The target is a peptidase M15A C-terminal domain-containing protein from a marine sediment metagenome.

Target sequence: MTYLEFCLAIRELQMSARFSVTSWWRSPERNKKVGGVGNSWHLCGRGLDVIPDTDEDRAEILRLAPILDLEVINEGDHLHLEPKK

Starting antibody Fv, with heavy (HC) and light (LC) chains each numbered sequentially: VH: QVQLVQSGAEVKKPGSSVKVSCEASGVTFNNSSFSWVRQAPGQGLEWMGGIILIIGRINYAQKFQGRVTITADGLTSTVYMELSRLRSEDTAVYFCARIHFKSRGGRGEGDIWGQGTMVTVSA VL: DIQMTQSPSSLSASVGDRVTITCRASQSVIIALNWYQQKPGKAPSLLIFSGSKRASGVPSRFSGSGSGTDFTLTISSLQPEDFATYYCQQQYYRPYTFGQGTKVEIK

Modelled complex:
């Protein structure tokens, strides 16, 4: 999945669910500080951490992200979105 | 109103190819995602692949990789599935299905399915 | 591939009965689980998406529950038009696999 495809997928997701972005592009230094892997999708702007506005918004992200070729990872108080393998 | 209309039934010989069409009407075609699902007589449902028109990506089930090709024509709002090197076990009804997406402030309905296309493979 | 196992494979029931069908995924699909009804000679029809949400026009006697690996479809009071085959499908991991189906027949 290219950067453009990721952005289009996120735009479609944003048109269907409300959420706030808490992390997107990371510098290598920030990624190391937060314990990110060396090949983190955040390092190329194709990793996105979000907090859904409501439980309904969370459910919609969980439904649509896989259909848009995104992986969804529950990291506790937020969801992490990245390209599917 | 959204409708998916598929091409008619086909009888094919082993080793040939079939191309099934699925024409969408009633919504913006490019904001859709489509799947192809087949059902052999008396059997369950099998996902074959899909096309995500919004982002321009196509995915195939590993089982069909190399034999199935999914394409789309935005001018006619039509999705195609072509299955090559047909075998008798490919005898099935082939369905197209559209995955619904909603815009913010609106909520669309569930999946829409075509009527199905019977493909019979016999010598 | 994610295996989807439905139970039972078939059942016989009377009008007015409460019917419960279960679906188990071989891995967590979170909530990405759909239920379909299919009548002979027809395309499948979506009943439930996201594990528990009714599709538009689906009667309230149909309900879905569950998350992760274990999901349930319940028909609270079976009607004559509900005799059909029911399929679950996960839409999280490609290929988007279906359960083997549950045939609901008239007793």
């Amino acid at each position: 999945m290219t950067y453009l495809e990721f952005c289009l997928a996120i735009r479609e997701l944003q048109m269907s669910a409300r959420f706030s972005v808490t992390s997107w592009w990371r510098s290598p230094e920030r990624n190391k500080k937060v314990g990110g892997v060396g090949n983190s999708w955040h390092l190329c702007g194709r990793g996105l951490d979000v907090i859904p506005d409501t439980d309904e918004d969370r459910a919609e992200i969980l439904r649509l992200a896989p259909i848009l070729d995104l992986e969804v990872i529950n990291e506790g108080d937020h969801l992490h979105l990245e390209p599917k393998k | 109103q959204v409708q998916l209309v598929q091409s008619g039934a086909e009888v094919k010989k082993p080793g040939s190819s079939v191309k099934v069409s699925c024409e969408a009407s009633g919504v913006t075609f490019n904001n859709s995602s489509f799947s192809w699902v087949r059902q052999a007589p008396g059997q369950g449902l099998e996902w074959m692949g899909g096309i995500i028109l919004i982002i321009g990506r196509i995915n195939y089930a590993q089982k069909f990789q190399g034999r199935v090709t999914i394409t789309a024509d935005g001018l006619t709002s039509t999705v195609y599935m072509e299955l090559s090197r047909l075998r008798s076990e490919d005898t099935a009804v082939y369905f197209c299905a559209r995955i619904h997406f909603k815009s913010r402030g609106g909520r669309g309905e569930g999946d829409i399915w075509g009527q199905g296309t019977m493909v019979t493979v016999s010598a | 591939d994610i295996q989807m196992t439905q139970s039972p494979s078939s059942l016989s029931a009377s009008v007015g009965d409460r019917v419960t069908i279960t679906c188990r995924a071989s891995q967590s699909v979170i909530i990405a689980l759909n239920w379909y009804q299919q009548k002979p000679g027809k395309a499948p029809s979506l009943l439930i998406f996201s594990g528990s949400k009714r599709a538009s026009g689906v009667p309230s006697r149909f309900s879905g529950s569950g998350s992760g690996t274990d999901f349930t479809l319940t028909i609270s009071s079976l009607q004559p038009e509900d005799f059909a085959t029911y399929y679950c499908q996960q839409q999280y991991y490609r290929p988007y696999t279906f359960g083997q189906g549950t045939k609901v027949e008239i007793k």

All structures and binding outcomes here are computed rather than measured.

In round 1, HC N59D + HC K102G is predicted to weaken binding sharply, leaving no reliable pose. HC Asn59 in CDR-H2 hydrogen bonds to target Asp69, so an aspartate would put like charges together. Glycine may also loosen CDR-H3, where the backbone of HC Lys102 bonds to target Ser16.

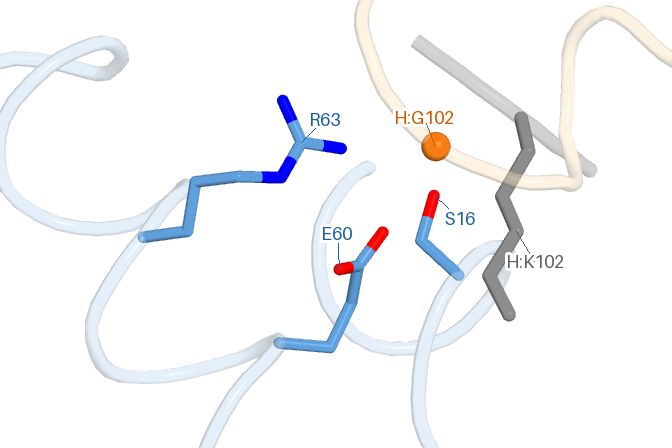
HC K102G laid onto the earlier design's pose near target Ser16, Glu60 and Arg63, with the old side chain gray, the new one orange and target residues blue. Only one of the repeated predictions is pictured each time, with dashes for its possible hydrogen bonds; only those that persist from model to model count as bonds in the text.

With LC I31R + LC Y92G, the modelled binder holds the target far more loosely and finds no dependable pose. LC Ile31 in CDR-L1 rests on target Ala59 and Leu62, a nonpolar spot ill suited to arginine. In CDR-L3, LC Tyr92 lies against target Pro66 and Glu71 and hydrogen bonds to Glu71 and the Val72 backbone, work that glycine has no side chain to do.

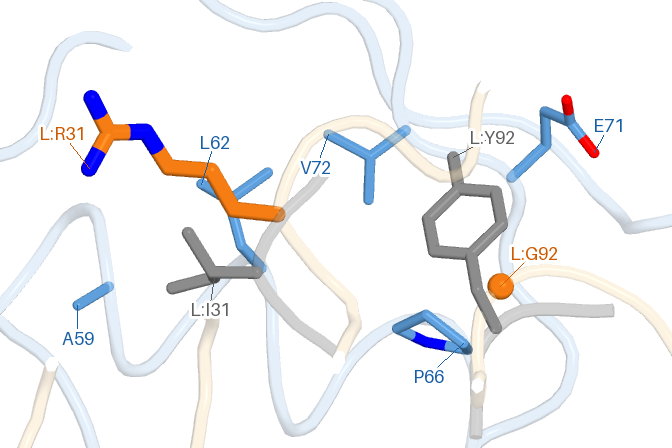
LC Y92G and LC I31R with target Ala59, Leu62, Pro66, Glu71 and Val72.

For LC I30F + LC Y92L, predicted association is strongly disfavored relative to the current lead, still the starting design. The pose is uncertain, but phenylalanine may crowd target Leu62, which LC Ile30 touches, and leucine lacks the tyrosine's hydroxyl.

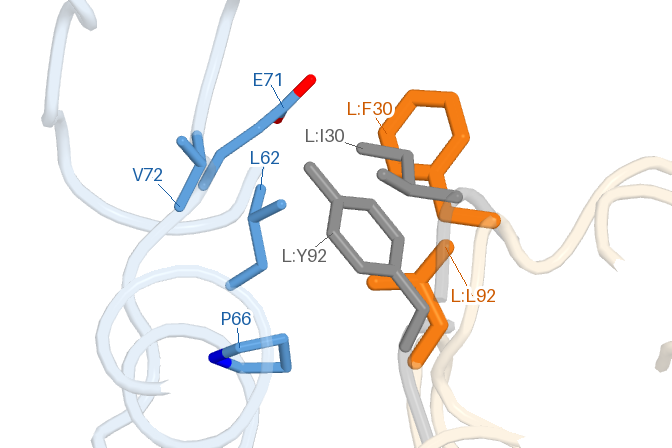
LC Y92L and LC I30F with target Leu62, Pro66, Glu71 and Val72.

The HC R57N + LC R94L variant is a much weaker predicted binder, with no trustworthy placement. HC Arg57 in CDR-H2 forms salt bridges with target Glu5 and Asp69, and LC Arg94 in CDR-L3 also pairs with Asp69. Neutralizing both probably deprives this acidic patch of its partners.

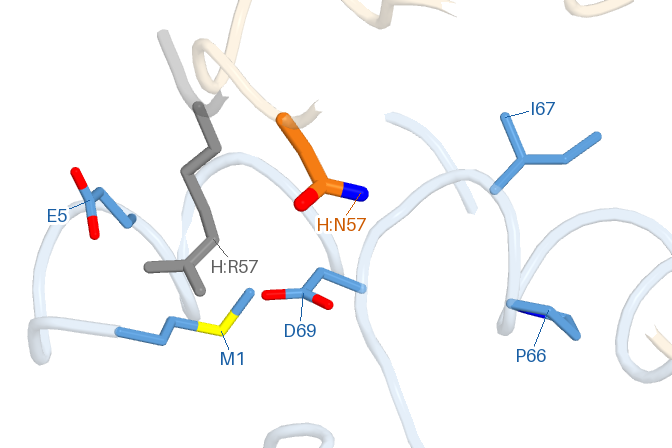
HC R57N with target Met1, Glu5 and Asp69.

If HC I55V + HC S103R is made, binding is likely to be poorer. HC Ile55 in CDR-H2 covers target Leu8 and Ala9, while the shorter valine reaches only Ala9. In CDR-H3, arginine leans on target Met15, which serine only grazed, but this apparently cannot make up the loss.

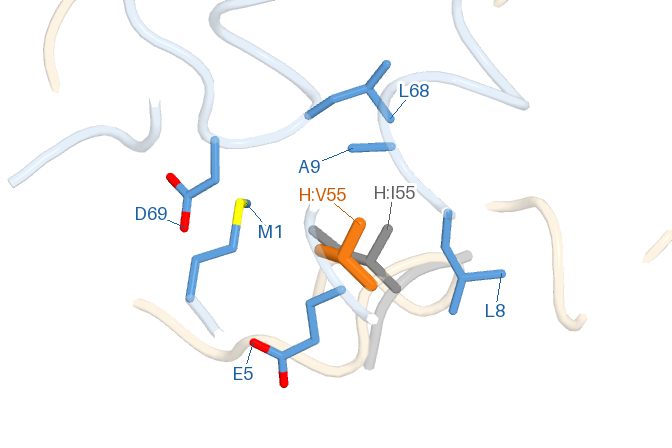
HC I55V with target Glu5, Leu8, Ala9 and Leu68.

In round 6, HC R57H + LC S50W greatly weakens predicted binding, and the pose is unresolved. Histidine is shorter than arginine and mostly neutral, a poor bridge between target Glu5 and Asp69. Tryptophan also adds bulk in CDR-L2, where LC Ser50 just brushes target Arg63.

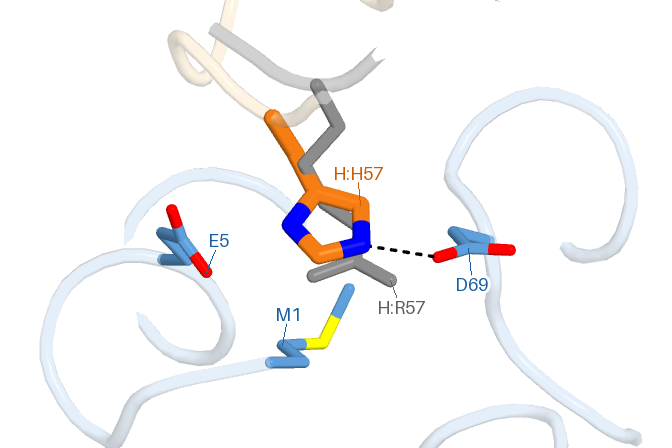
HC R57H with target Met1, Glu5 and Asp69.

Once HC S33R + LC Y93F is introduced, the binder is expected to bind far more loosely. HC Ser33 in CDR-H1 skims target Ile67, and LC Tyr93 in CDR-L3 skims target Glu71. Burying a long, charged arginine beside Ile67 could be costly, but without a reliable pose these faint contacts explain little.

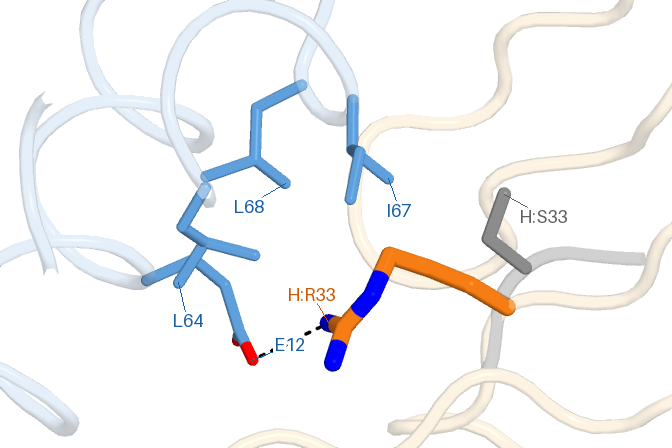
HC S33R with target Glu12, Leu64, Ile67 and Leu68.

For HC R57T + LC I30V, computed association is heavily disfavored, again without a settled pose. Valine offers target Leu62 less surface, and threonine cannot form the salt bridges to target Glu5 and Asp69. Asparagine, histidine and threonine at HC 57 all accompany large losses, suggesting that arginine matters, though none is tested alone.

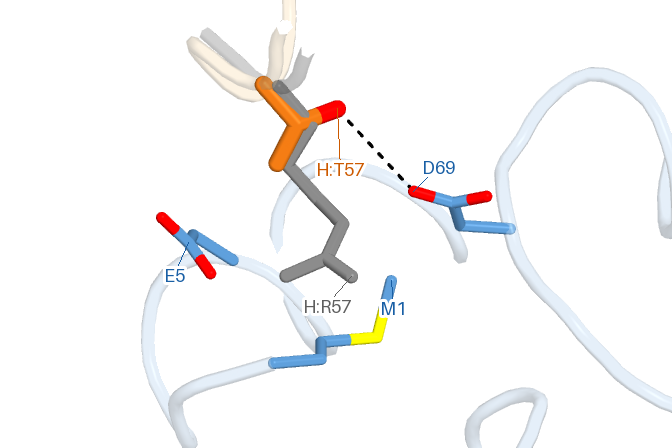
HC R57T with target Met1, Glu5 and Asp69.

The LC I31F + LC Y92L variant is predicted to be a far weaker binder and cannot be placed reliably. Phenylalanine may fit poorly against target Ala59 and Leu62. Leucine at LC 92 now features in two large losses with different partners, pointing toward the missing tyrosine.

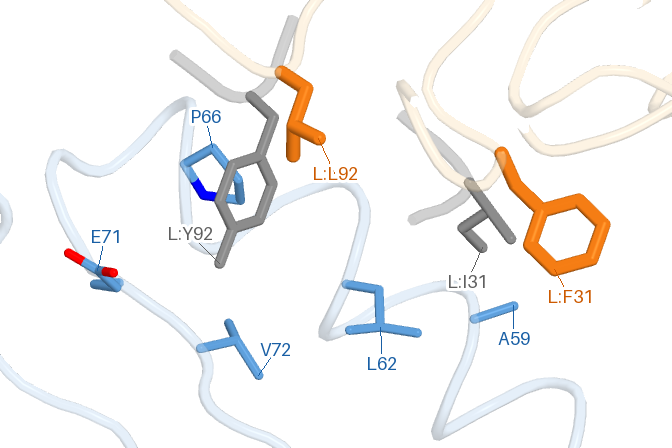
LC Y92L and LC I31F with target Ala59, Leu62, Pro66, Glu71 and Val72.

With HC N31R + HC I54V, binding is likely to be better. HC Asn31 in CDR-H1 has no lasting contact, whereas arginine forms a salt bridge with target Glu12 and lies along Met15. Valine in CDR-H2 keeps the isoleucine's contact with Glu12. The new charge pair is a plausible cause, though the mutations are not separated. Both carry forward into the current lead.

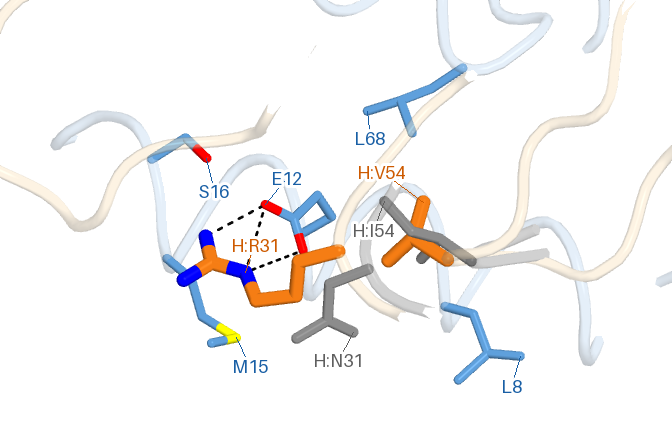
HC I54V and HC N31R with target Leu8, Glu12, Met15, Ser16 and Leu68.

In round 11, HC F101T + LC Y96L leaves predicted binding about unchanged. HC Phe101 in CDR-H3 nestles among target Glu12, Leu64, Ile67 and Leu68. Threonine keeps only Leu64 but adds a backbone hydrogen bond to target Ser16. In CDR-L3, leucine gives up the tyrosine's light touch on target Pro66, Ile67 and Lys84. New contacts from HC His100 to target Arg63 and LC Gln91 to target Ile67 may offset the losses. Neither mutation is kept.

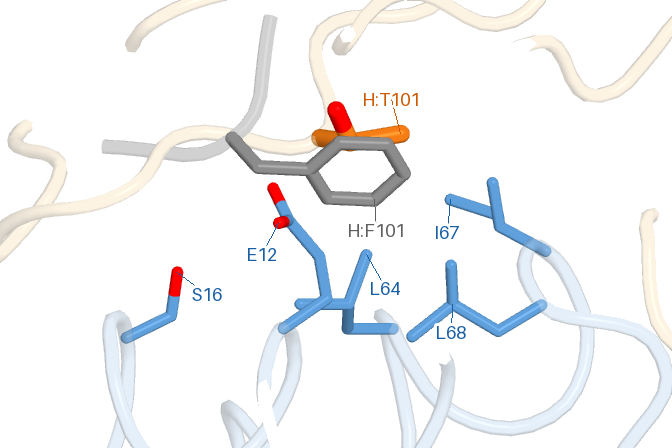
HC F101T with target Glu12, Ser16, Leu64, Ile67 and Leu68.

Given LC Q91F + LC Y92E, the modelled binder holds the target more loosely. Phenylalanine in CDR-L3 meets target Ile67 more fully than glutamine does. Glutamate, however, keeps only the backbone bond to target Lys84, losing the contacts with Pro66, Glu71 and Val72, and its charge may repel Glu71.

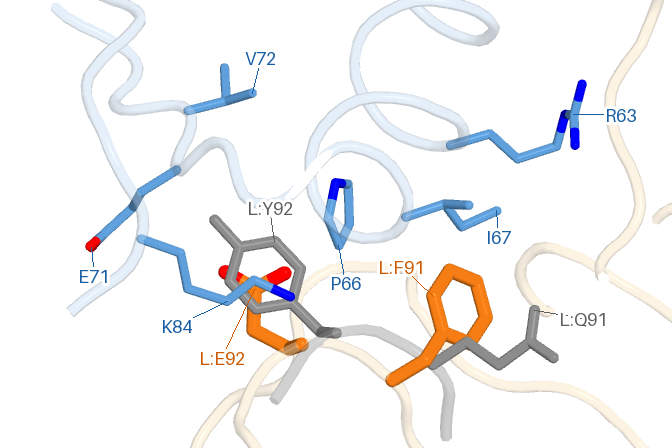
LC Y92E and LC Q91F with target Pro66, Ile67, Glu71, Val72 and Lys84.

For HC V54Y + LC Y96W, predicted association is strongly disfavored relative to the current lead. Tyrosine adds target Leu68 to the valine's Glu12 contact, and tryptophan settles against target Ile67. Yet HC Ile52 loses target Asp69 and LC Ile30 loses target Leu62. The larger rings may shift the fit, though the contacts hardly explain so large a drop.

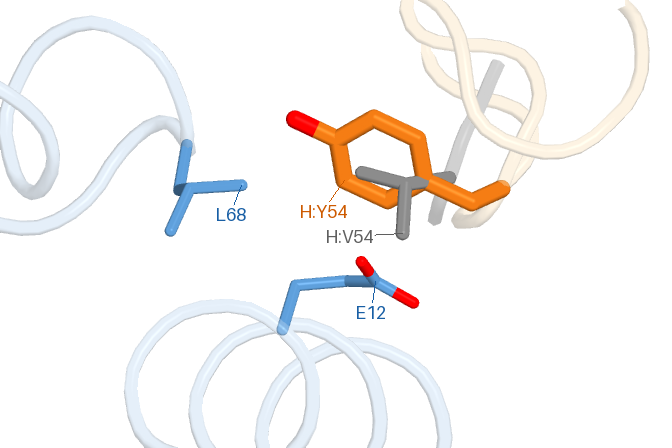
HC V54Y with target Glu12 and Leu68.

The LC K53L + LC Y92F variant is a weaker predicted binder than the current lead. Leucine in CDR-L2 drops the lysine's marginal contact with target Ala59. Phenylalanine retains target Pro66 and the backbone bond to Lys84, but loses Glu71 and Val72. The tyrosine's hydroxyl probably matters alongside its ring.

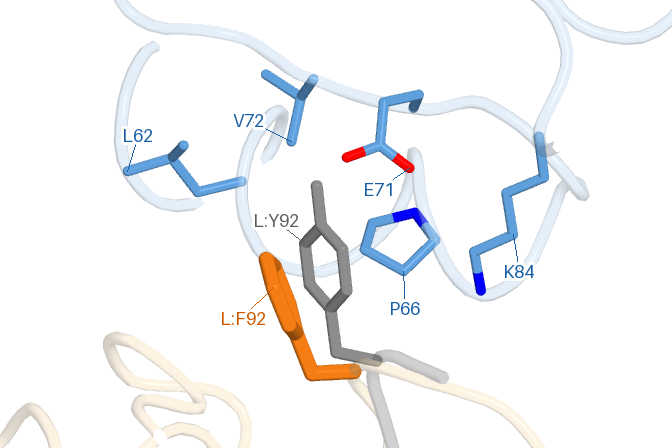
LC Y92F with target Pro66, Glu71, Val72 and Lys84.

If HC I99W + HC K102S is made in CDR-H3, binding is expected to be poorer. Serine preserves the backbone bond to target Ser16. Tryptophan abandons the isoleucine's contact with target Ile67 and only grazes Arg63, while HC Arg104 slips off target Ala17 and Arg18. The big ring may be displacing the loop.

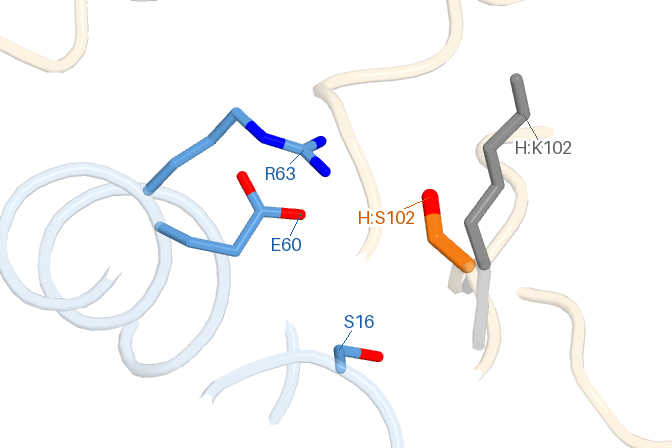
HC K102S with target Ser16, Glu60 and Arg63.

In round 16, HC I55L + LC R94K strengthens predicted binding. Leucine covers target Leu8, Ala9 and Leu68, as isoleucine does in the current lead. Lysine keeps the salt bridge to target Asp69 without the arginine's close approach to positively charged target Lys84. LC Tyr92 and Tyr93 now rest against Lys84, and Tyr93 also against target Glu71, although HC Asn59 loses its bond to Asp69. Eased repulsion may explain the gain, but leucine could contribute too. Both mutations are kept.

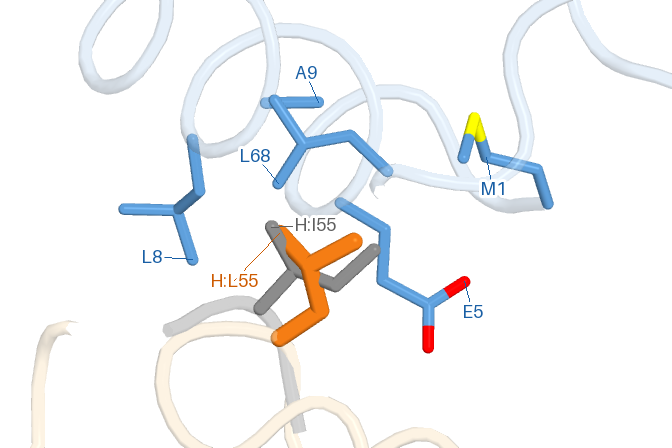
HC I55L with target Leu8, Ala9 and Leu68.

The best design overall carries HC N31R + HC I54V + HC I55L + LC R94K. It is predicted to bind far better than the start, with moderate confidence in its interface.

Final sequence: VH: QVQLVQSGAEVKKPGSSVKVSCEASGVTFNRSSFSWVRQAPGQGLEWMGGIILVLGRINYAQKFQGRVTITADGLTSTVYMELSRLRSEDTAVYFCARIHFKSRGGRGEGDIWGQGTMVTVSA VL: DIQMTQSPSSLSASVGDRVTITCRASQSVIIALNWYQQKPGKAPSLLIFSGSKRASGVPSRFSGSGSGTDFTLTISSLQPEDFATYYCQQQYYKPYTFGQGTKVEIK

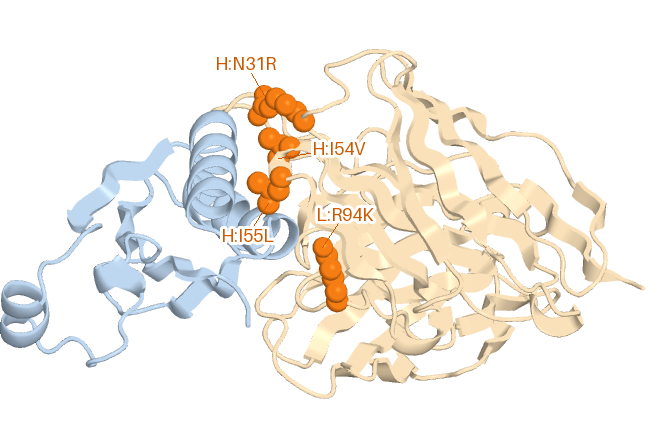
The whole final complex, with the target pale blue, the binder pale orange and side chains that differ from the start as orange spheres.

Since every mutation comes paired, the lessons are inferences. The predictions favor positive charges facing the target's acids: HC Arg57 at Glu5 and Asp69, HC Arg31 at Glu12, and LC Lys94 at Asp69, clear of Lys84. They also favor tyrosine at LC 92, with a ring for target Pro66 and a hydroxyl for Glu71 and the Val72 backbone.

On the target's helices, medium-sized aliphatic side chains fare best: HC Leu55 over Leu8, Ala9 and Leu68, HC Val54 beside Glu12, HC Ile99 on Ile67, and LC Ile30 and Ile31 around Leu62. CDR-H3 adds backbone bonds to target Met15 and Ser16, and HC 101 appears more tolerant than its broad contacts suggest. The predictions argue against acids beside target Asp69 or Glu71, neutralizing HC 57, shortening HC 55, and swapping the aliphatic contacts for bulky aromatic rings.